The site on this rubrerythrin family protein from Bacillota poses a mixed chemical problem: its helices expose hydrophobic side chains among arginines, lysine and glutamates. An antibody Fv has to cover the greasy surface while accommodating the charges around it.

Target: MKNAKRDITLNEKDSIEDMAQTERTLFYAFARALFKAERHETREMIWRGMERAARNVFFLEGLSDGAQRQ

Starting Fv: VH: QVQLQESGPGLVKPSETLSLTCTVSGYSLSPGEYSGWIRQPPGKGLEWIGSIDHSGNTYYNPSLKTRVTISVDTSKNQFSLKLSSVTAADTAVYYCARGYFFELDDDGNLLVLIYIWGQGTMVTVSS VL: QSALTQPPSASGSPGQSVTISCTGTSSDIGGYDYISWYQQHPGKAPKLMIYENSERPSGVPDRFSGSKSGNTASLTVSGLQAEDEADYYCSSGASGGTIVFGGGTKLTVL

Backbone model:
């Protein structure tokens, strides 16, 4: 993690932020959909997508924090 | 960024089969997620071609259904488009895409969005 | 029948607001209540601007807003800027697990 943070270029930083925007969008979209979904199977699928998005946001923000400290 | 990359021939002869592959960086489909193809003839609008979901079910634009096949190779993170019997009307930029399709209730309310698009590849149908 | 109708063009001057409509019928729109909007600059792939009629993805400025009343969805671009000049497409799911796009609207910034 520490070495990856120090090696991130400007292009990679922009790409990481684009990916984070995507995952935040999905997280919020799934949270809204979860409150609306009526079937158990659909709610389960939405929940799994939301968990994946949350984990991805956590990871990508960690990379971004490392770049900001430089 | 997460990327989809189209690959395949840029020129196809009339009556032949157009064949494209989309390579996806780094992850497989989740439940409710799909991989799809959209095309855009020069100077014209977007036309959805079809999609394939995480279970391998395919969904096709009714106007193209008899000529289109979409398939996936999960071991390579790839999915493919084949469009048979092409004519000049099939000349277009072809995009691969990834999105979600959820049925939220029994009243027909859906969540449908396309969150990643490939760069697009031009395919020309010409003799 | 074609599901979603958009005007072929719209225009406004910098700083103004422009609204683009997207009209369907209840019989032609699967997922009838939920429209997405995509922006496409020349030579580029489309970008998601609005989902679920009015929700903005992360990173989309709040001068882009969406609404829906009856069978008509609207995209409004306020504080119009030169970079907003692009094609805009509405989209919805339809019966049988299919997706439809509107015909597109070319937005010109004068």
């Amino acid at each position: 993690m520490k070495n990856a943070k120090r090696d991130i270029t400007l292009n990679e930083k922009d790409s990481i932020e684009d990916m984070a925007q995507t995952e935040r969008t999905l997280f919020y979209a799934f949270a809204r959909a979860l409150f609306k979904a009526e079937r158990h199977e659909t709610r389960e699928m939405i929940w799994r997508g939301m968990e994946r998005a949350a984990r991805n946001v956590f990871f990508l923000e960690g990379l971004s924090d490392g770049a900001q400290r430089q | 960024q997460v990327q989809l990359q189209e690959s395949g021939p840029g020129l196809v002869k009339p009556s032949e089969t157009l064949s494209l592959t989309c390579t996806v960086s780094g992850y497989s489909l989740s439940p409710g997620e799909y991989s799809g193809w959209i095309r855009q003839p020069p100077g014209k609008g977007l036309e959805w071609i079809g999609s394939i979901d995480h279970s391998g079910n395919t969904y096709y634009n009714p106007s193209l259904k008899t000529r289109v096949t979409i398939s996936v190779d999960t071991s390579k993170n790839q999915f493919s488009l084949k469009l048979s019997s092409v004519t000049a009307a099939d000349t277009a930029v072809y995009y691969c895409a990834r999105g979600y399709f959820f049925e939220l209730d029994d009243d027909g309310n859906l969540l449908v969005l396309i969150y990643i698009w490939g760069q697009g590849t031009m395919v020309t149908v010409s003799s | 029948q074609s599901a979603l109708t958009q005007p072929p063009s719209a225009s406004g001057s910098p700083g103004q607001s422009v609204t683009i409509s997207c009209t369907g019928t209840s019989s032609d729109i699967g997922g009838y209540d939920y429209i997405s909007w995509y922006q496409q600059h020349p030579g580029k792939a489309p970008k998601l601007m609005i989902y679920e009629n009015s929700e903005r993805p992360s990173g989309v400025p709040d001068r882009f807003s969406g609404s829906k009343s009856g069978n008509t969805a609207s995209l409004t671009v306020s504080g119009l800027q030169a970079e907003d000049e692009a094609d805009y497409y509405c989209s919805s799911g339809a019966s049988g697990g299919t997706i439809v796009f509107g015909g597109g609207t070319k937005l010109t910034v004068l």

Every verdict on binding here comes from a calculation on a predicted structure, and nothing is measured. H: and L: mark the binder's heavy and light chains, numbered sequentially along each, and unprefixed residues belong to the target. Each trial modifies the incumbent, the best design so far.

## Trial 1

H:Y100F is a predicted loss. The ring still rests against L26 and F30, but without its hydroxyl it cannot hydrogen-bond to R52. New contacts with R39 and T42 elsewhere apparently fail to compensate, which suggests that tyrosine does both a polar and a nonpolar job here.

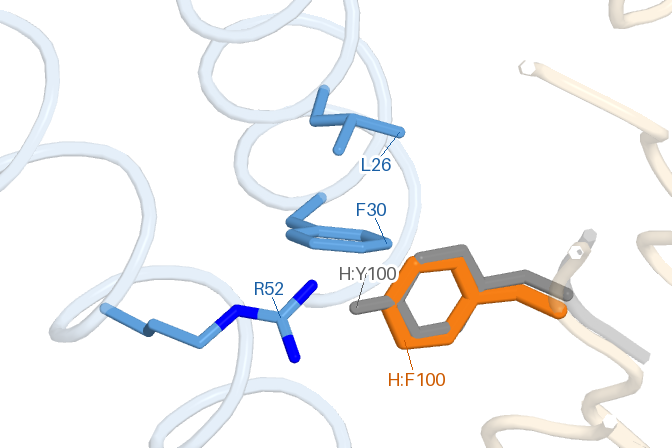
H:Y100F beside L26, F30 and R52, with the old side chain gray, the new one orange and target residues blue. The close-ups each come from a single predicted structure, whose polar contacts are dashed; only those that persist from model to model count as bonds in the text.

## Trial 2

H:Y27R, H:S30N, H:Y100K and H:Y115D are strongly disfavored by the calculation. No reliable pose emerges. In the incumbent, H:Y100 and H:Y115 cover T22, L26 and F30, so charges probably suit them poorly, and the new cations would lie near R52.

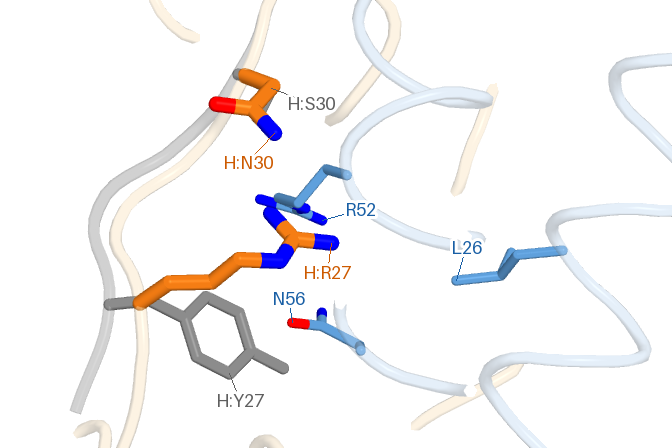
H:Y27R and H:S30N laid onto the earlier pose, near L26, R52 and N56.

## Trial 3

Together, H:E33W, H:D105E, L:Y34H and L:S58T are predicted to bind far worse. The tryptophan reaches L26 but gives up the salt bridge to R52, which also loses its hydrogen bonds from H:S30 and H:Y100. L:T58 drops the hydrogen bond to R24. Stripping R52 of partners is a plausible cause, though no change is isolated.

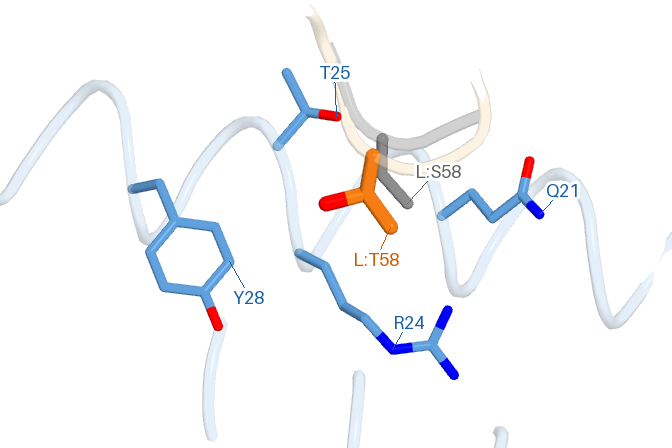
L:S58T with Q21, R24, T25 and Y28.

## Trial 4

H:Y27F, H:Y100K, L:Y34D and L:E55L produce a large predicted loss. The Fv cannot be placed with confidence, leaving only the old contacts as clues: lysine replaces the ring against L26 and F30, and leucine removes an acid paired with R32.

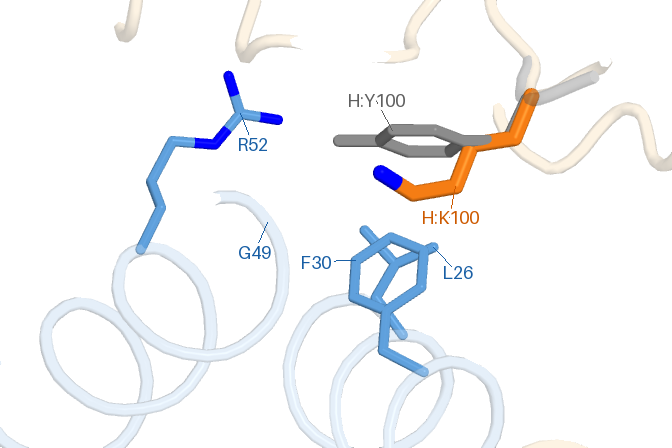
H:Y100K superimposed on the earlier pose, among L26, F30, G49 and R52.

## Trial 5

The combination of H:P31K, H:L111V, H:Y115S and L:E52D is predicted to diminish binding sharply. The pose is uncertain. Serine would leave T22 and L26 less covered, lysine replaces a proline lying against M45, and the shorter aspartate may struggle to bridge R32 and K36 as L:E52 does.

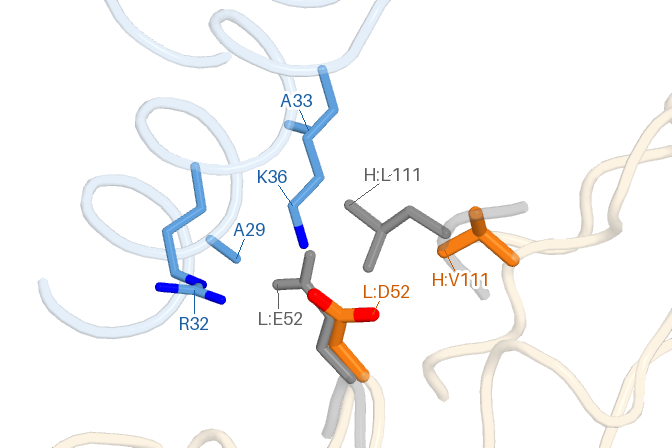
L:E52D and H:L111V on the earlier pose, with A29, R32, A33 and K36.

## Trial 6

L:E55D alone is predicted to be very harmful. The glutamate lies along R32 and forms a salt bridge with it, whereas the aspartate variant has no dependable pose. Since the charge is unchanged, the missing methylene, and the reach it provides, is the likely issue.

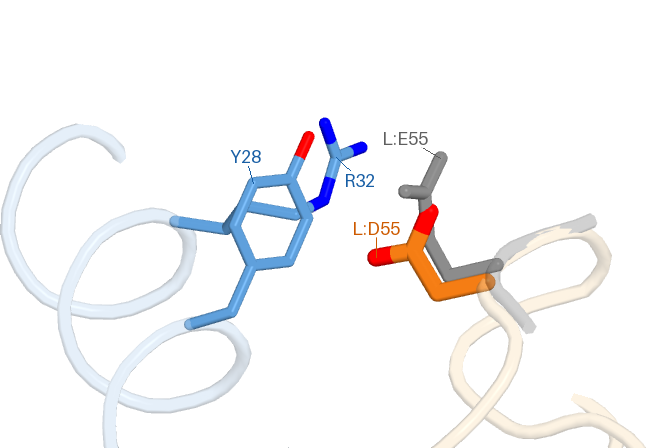
L:E55D overlaid on the earlier pose beside Y28 and R32.

## Trial 7

The calculation heavily disfavors H:G32E, H:Y100I, H:F102Y and H:L104F. It yields no trustworthy pose. Three of these changes reshape CDR-H3 where it meets the hydrophobic surface around F30, A37 and I46, and isoleucine cannot hydrogen-bond to R52. Their separate effects are unknown.

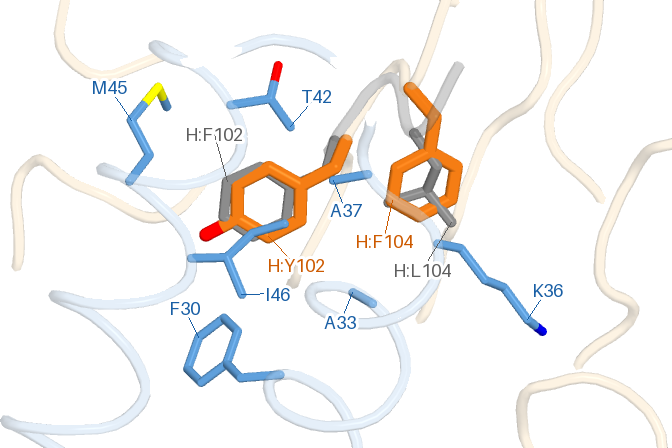
H:L104F and H:F102Y with target residues including F30, A37, M45 and I46.

## Trial 8

H:S30L is a predicted gain and joins the incumbent. Serine's hydrogen bond to R52 gives way to leucine packing against both R48 and R52. Arginine has a long aliphatic stem, which probably makes a good surface for leucine. Nearby, H:Y27 gains a hydrogen bond to N56 and H:P31 meets R48, although H:R98 now sits close to the like-charged R52.

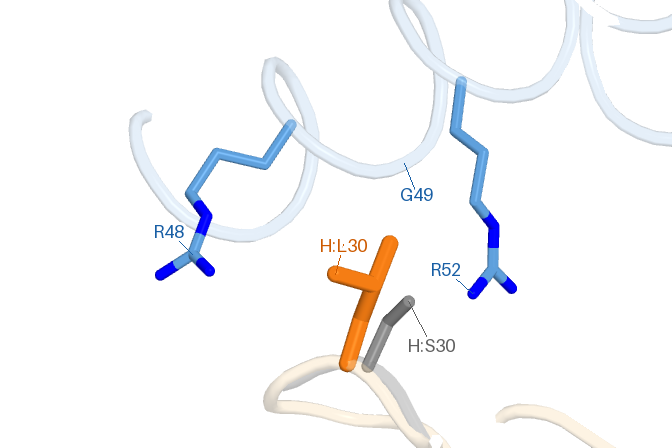
H:S30L next to R48, G49 and R52.

## Trial 9

With H:L30V, H:G32N, H:D106Y and L:Y51L, predicted binding falls steeply. Valine keeps R52 but no longer reaches R48, and H:Y106 replaces a salt bridge to R39 with packing. Leucine at framework position L:51 only grazes T25 and A29, where tyrosine sat snugly. Several weakened contacts may add up.

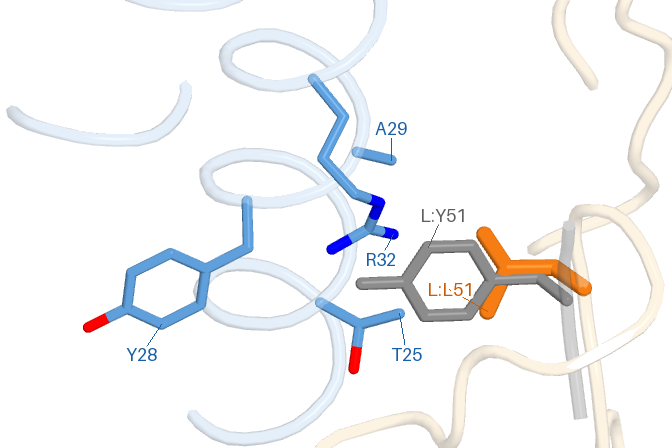
L:Y51L facing T25, Y28, A29 and R32.

## Trial 10

H:S28G is predicted to be harmless, with no real gain, so the incumbent stays. This CDR-H1 position hydrogen-bonds to R52 through its backbone, and glycine keeps that bond, presumably making the side chain dispensable.

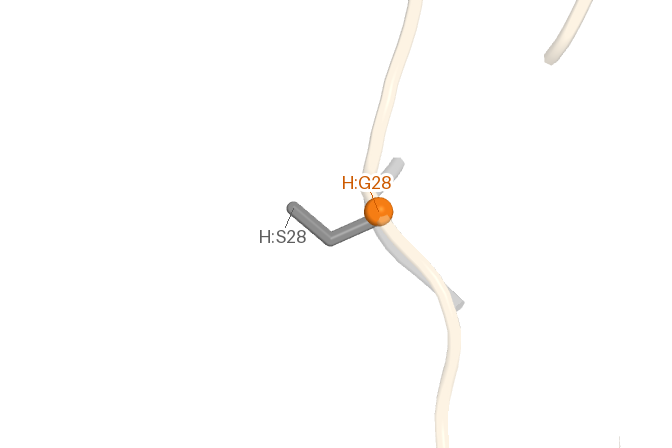
H:S28G, with no target residue close enough to draw.

## Trial 11

A large predicted loss follows from H:L104A. Leucine nestles against A37 while its backbone hydrogen-bonds to the backbone of E38 in the target's loop. Alanine keeps neither interaction, H:D106 ends up near the like-charged E38, and H:Y27 loses N56. Here the side chain seems to hold the backbone in place for its bond.

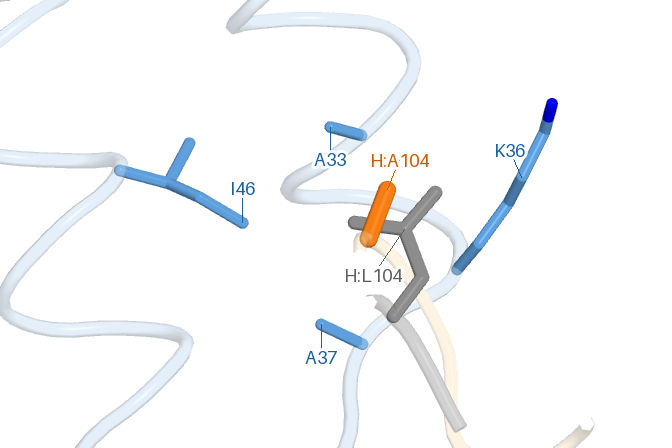
H:L104A among A33, K36, A37 and I46.

## Trial 12

The variant carrying H:L30V, H:P31S, H:L104M and L:Y51K is predicted to bind much worse. Its placement is unresolved. All four original residues make packing contacts, with R48 and R52, M45 and R48, A37, and T25 and A29 respectively, so a poorer fit is a reasonable guess.

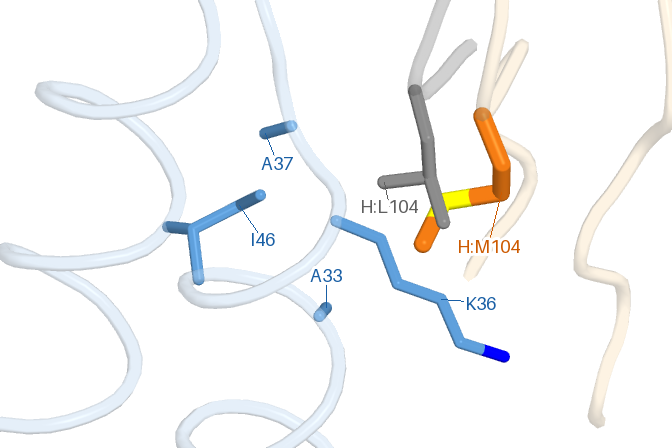
H:L104M placed on the earlier pose, near A33, K36, A37 and I46.

## Trial 13

H:F102L, H:D106M, L:E55Y and L:S58T are disfavored by the calculation. Leucine retains only M45 from the F30, M45 and I46 cluster that phenylalanine covers. The salt bridges from H:106 to R39 and L:55 to R32 also go, as does the hydrogen bond to R24. A new bond from L:Y51 to R32 is apparently not enough.

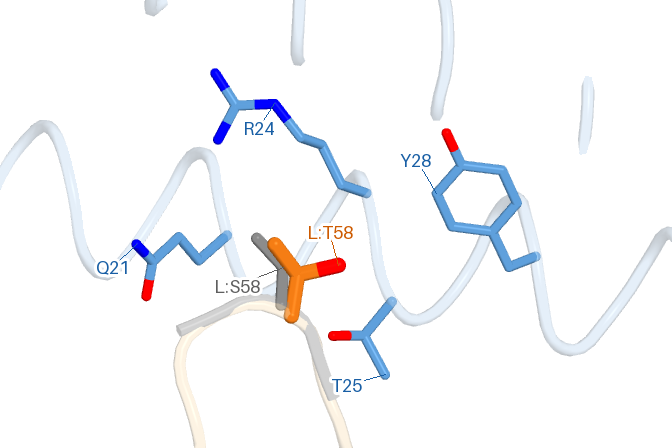
L:S58T alongside Q21, R24, T25 and Y28.

## Trial 14

H:E103D, H:D106S, L:E55Q and L:P57A are predicted to boost binding, and all four enter the incumbent. H:S106 exchanges the R39 salt bridge for a backbone hydrogen bond to E38. L:Q55 still lies along R32, L:A57 still meets T25, and H:D103 remains peripheral.

Removing an acid near E38 may help, and glutamine preserves the length that aspartate lacks at L:55. Still, two salt bridges disappear, so the contacts do not fully explain the gain, and no single change can claim it.

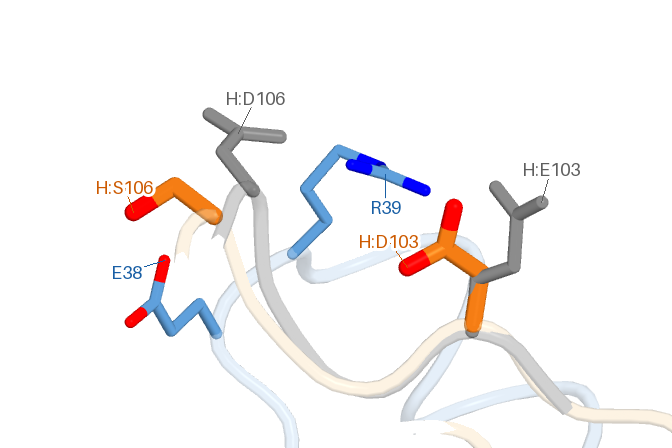
H:D106S and H:E103D near E38 and R39.

## Trial 15

On its own, H:F102L is predicted to be severely harmful. No convincing pose remains. The broad aromatic face probably spans F30, M45 and I46 in a way leucine cannot, consistent with trial 13, although the loss there is milder in a different sequence context.

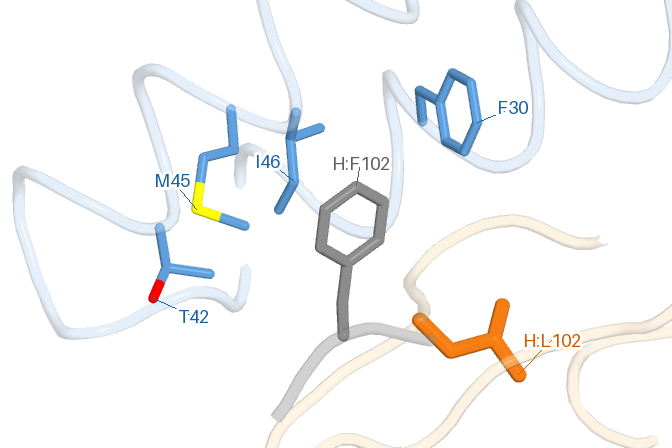
H:F102L mapped onto the earlier pose, with F30, T42, M45 and I46.

## Trial 16

L:Y34I greatly diminishes predicted binding. In the incumbent, this CDR-L1 tyrosine hydrogen-bonds to K36, while isoleucine makes no consistent contact. The pose shifts, and hydrogen bonds from H:Y27 to E23, H:S28 to R52 and L:S58 to R24 are lost. The tyrosine may therefore help orient the whole Fv.

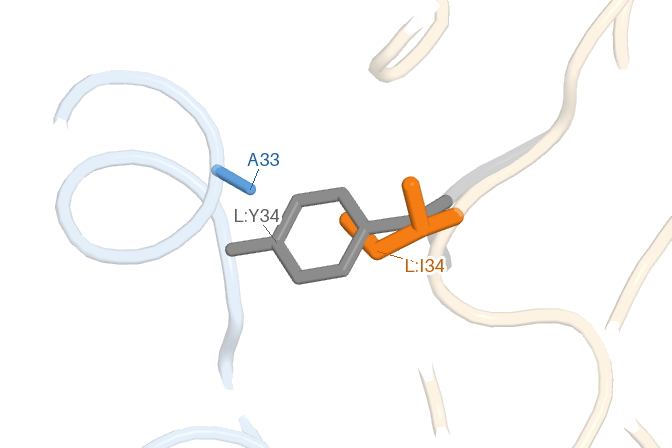
L:Y34I near A33, with the old binder laid onto the new pose.

## The resulting design

The best design overall comes from trial 14 and carries H:S30L, H:E103D, H:D106S, L:E55Q and L:P57A. It is predicted to bind better than the start, with a confidently modelled interface.

Final Fv: VH: QVQLQESGPGLVKPSETLSLTCTVSGYSLLPGEYSGWIRQPPGKGLEWIGSIDHSGNTYYNPSLKTRVTISVDTSKNQFSLKLSSVTAADTAVYYCARGYFFDLDSDGNLLVLIYIWGQGTMVTVSS VL: QSALTQPPSASGSPGQSVTISCTGTSSDIGGYDYISWYQQHPGKAPKLMIYENSQRASGVPDRFSGSKSGNTASLTVSGLQAEDEADYYCSSGASGGTIVFGGGTKLTVL

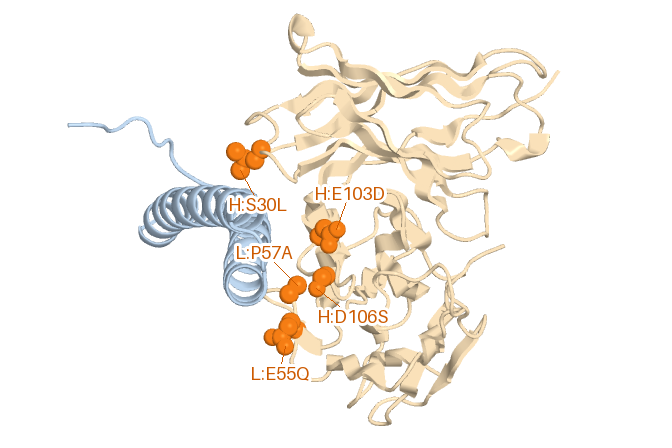
The whole final complex, with the target pale blue, the binder pale orange and side chains that differ from the start as orange spheres.

## What this target wants

The predictions favor a hydrophobic core supplied by CDR-H3: tyrosine at H:100 to cover L26 and F30 while bonding to R52, phenylalanine at H:102 across F30, M45 and I46, and leucine at H:104 against A37. H:Y115 and L:Y51 extend the packing, and H:E33 and L:E52 pair with basic residues, though these four are only ever changed alongside others.

Around that core, the calculation prefers side chains with reach: leucine at H:30 along R48 and R52, tyrosine at L:34 toward K36, and glutamine or glutamate at L:55 along R32, where length appears to matter more than charge. H:28 can do without a side chain.

The predictions argue against shrinking the core residues, putting charges on the hydrophobic patch, and removing the bond from H:Y100 to R52. Even conservative swaps, such as glutamate to aspartate at L:55, can carry a large predicted cost.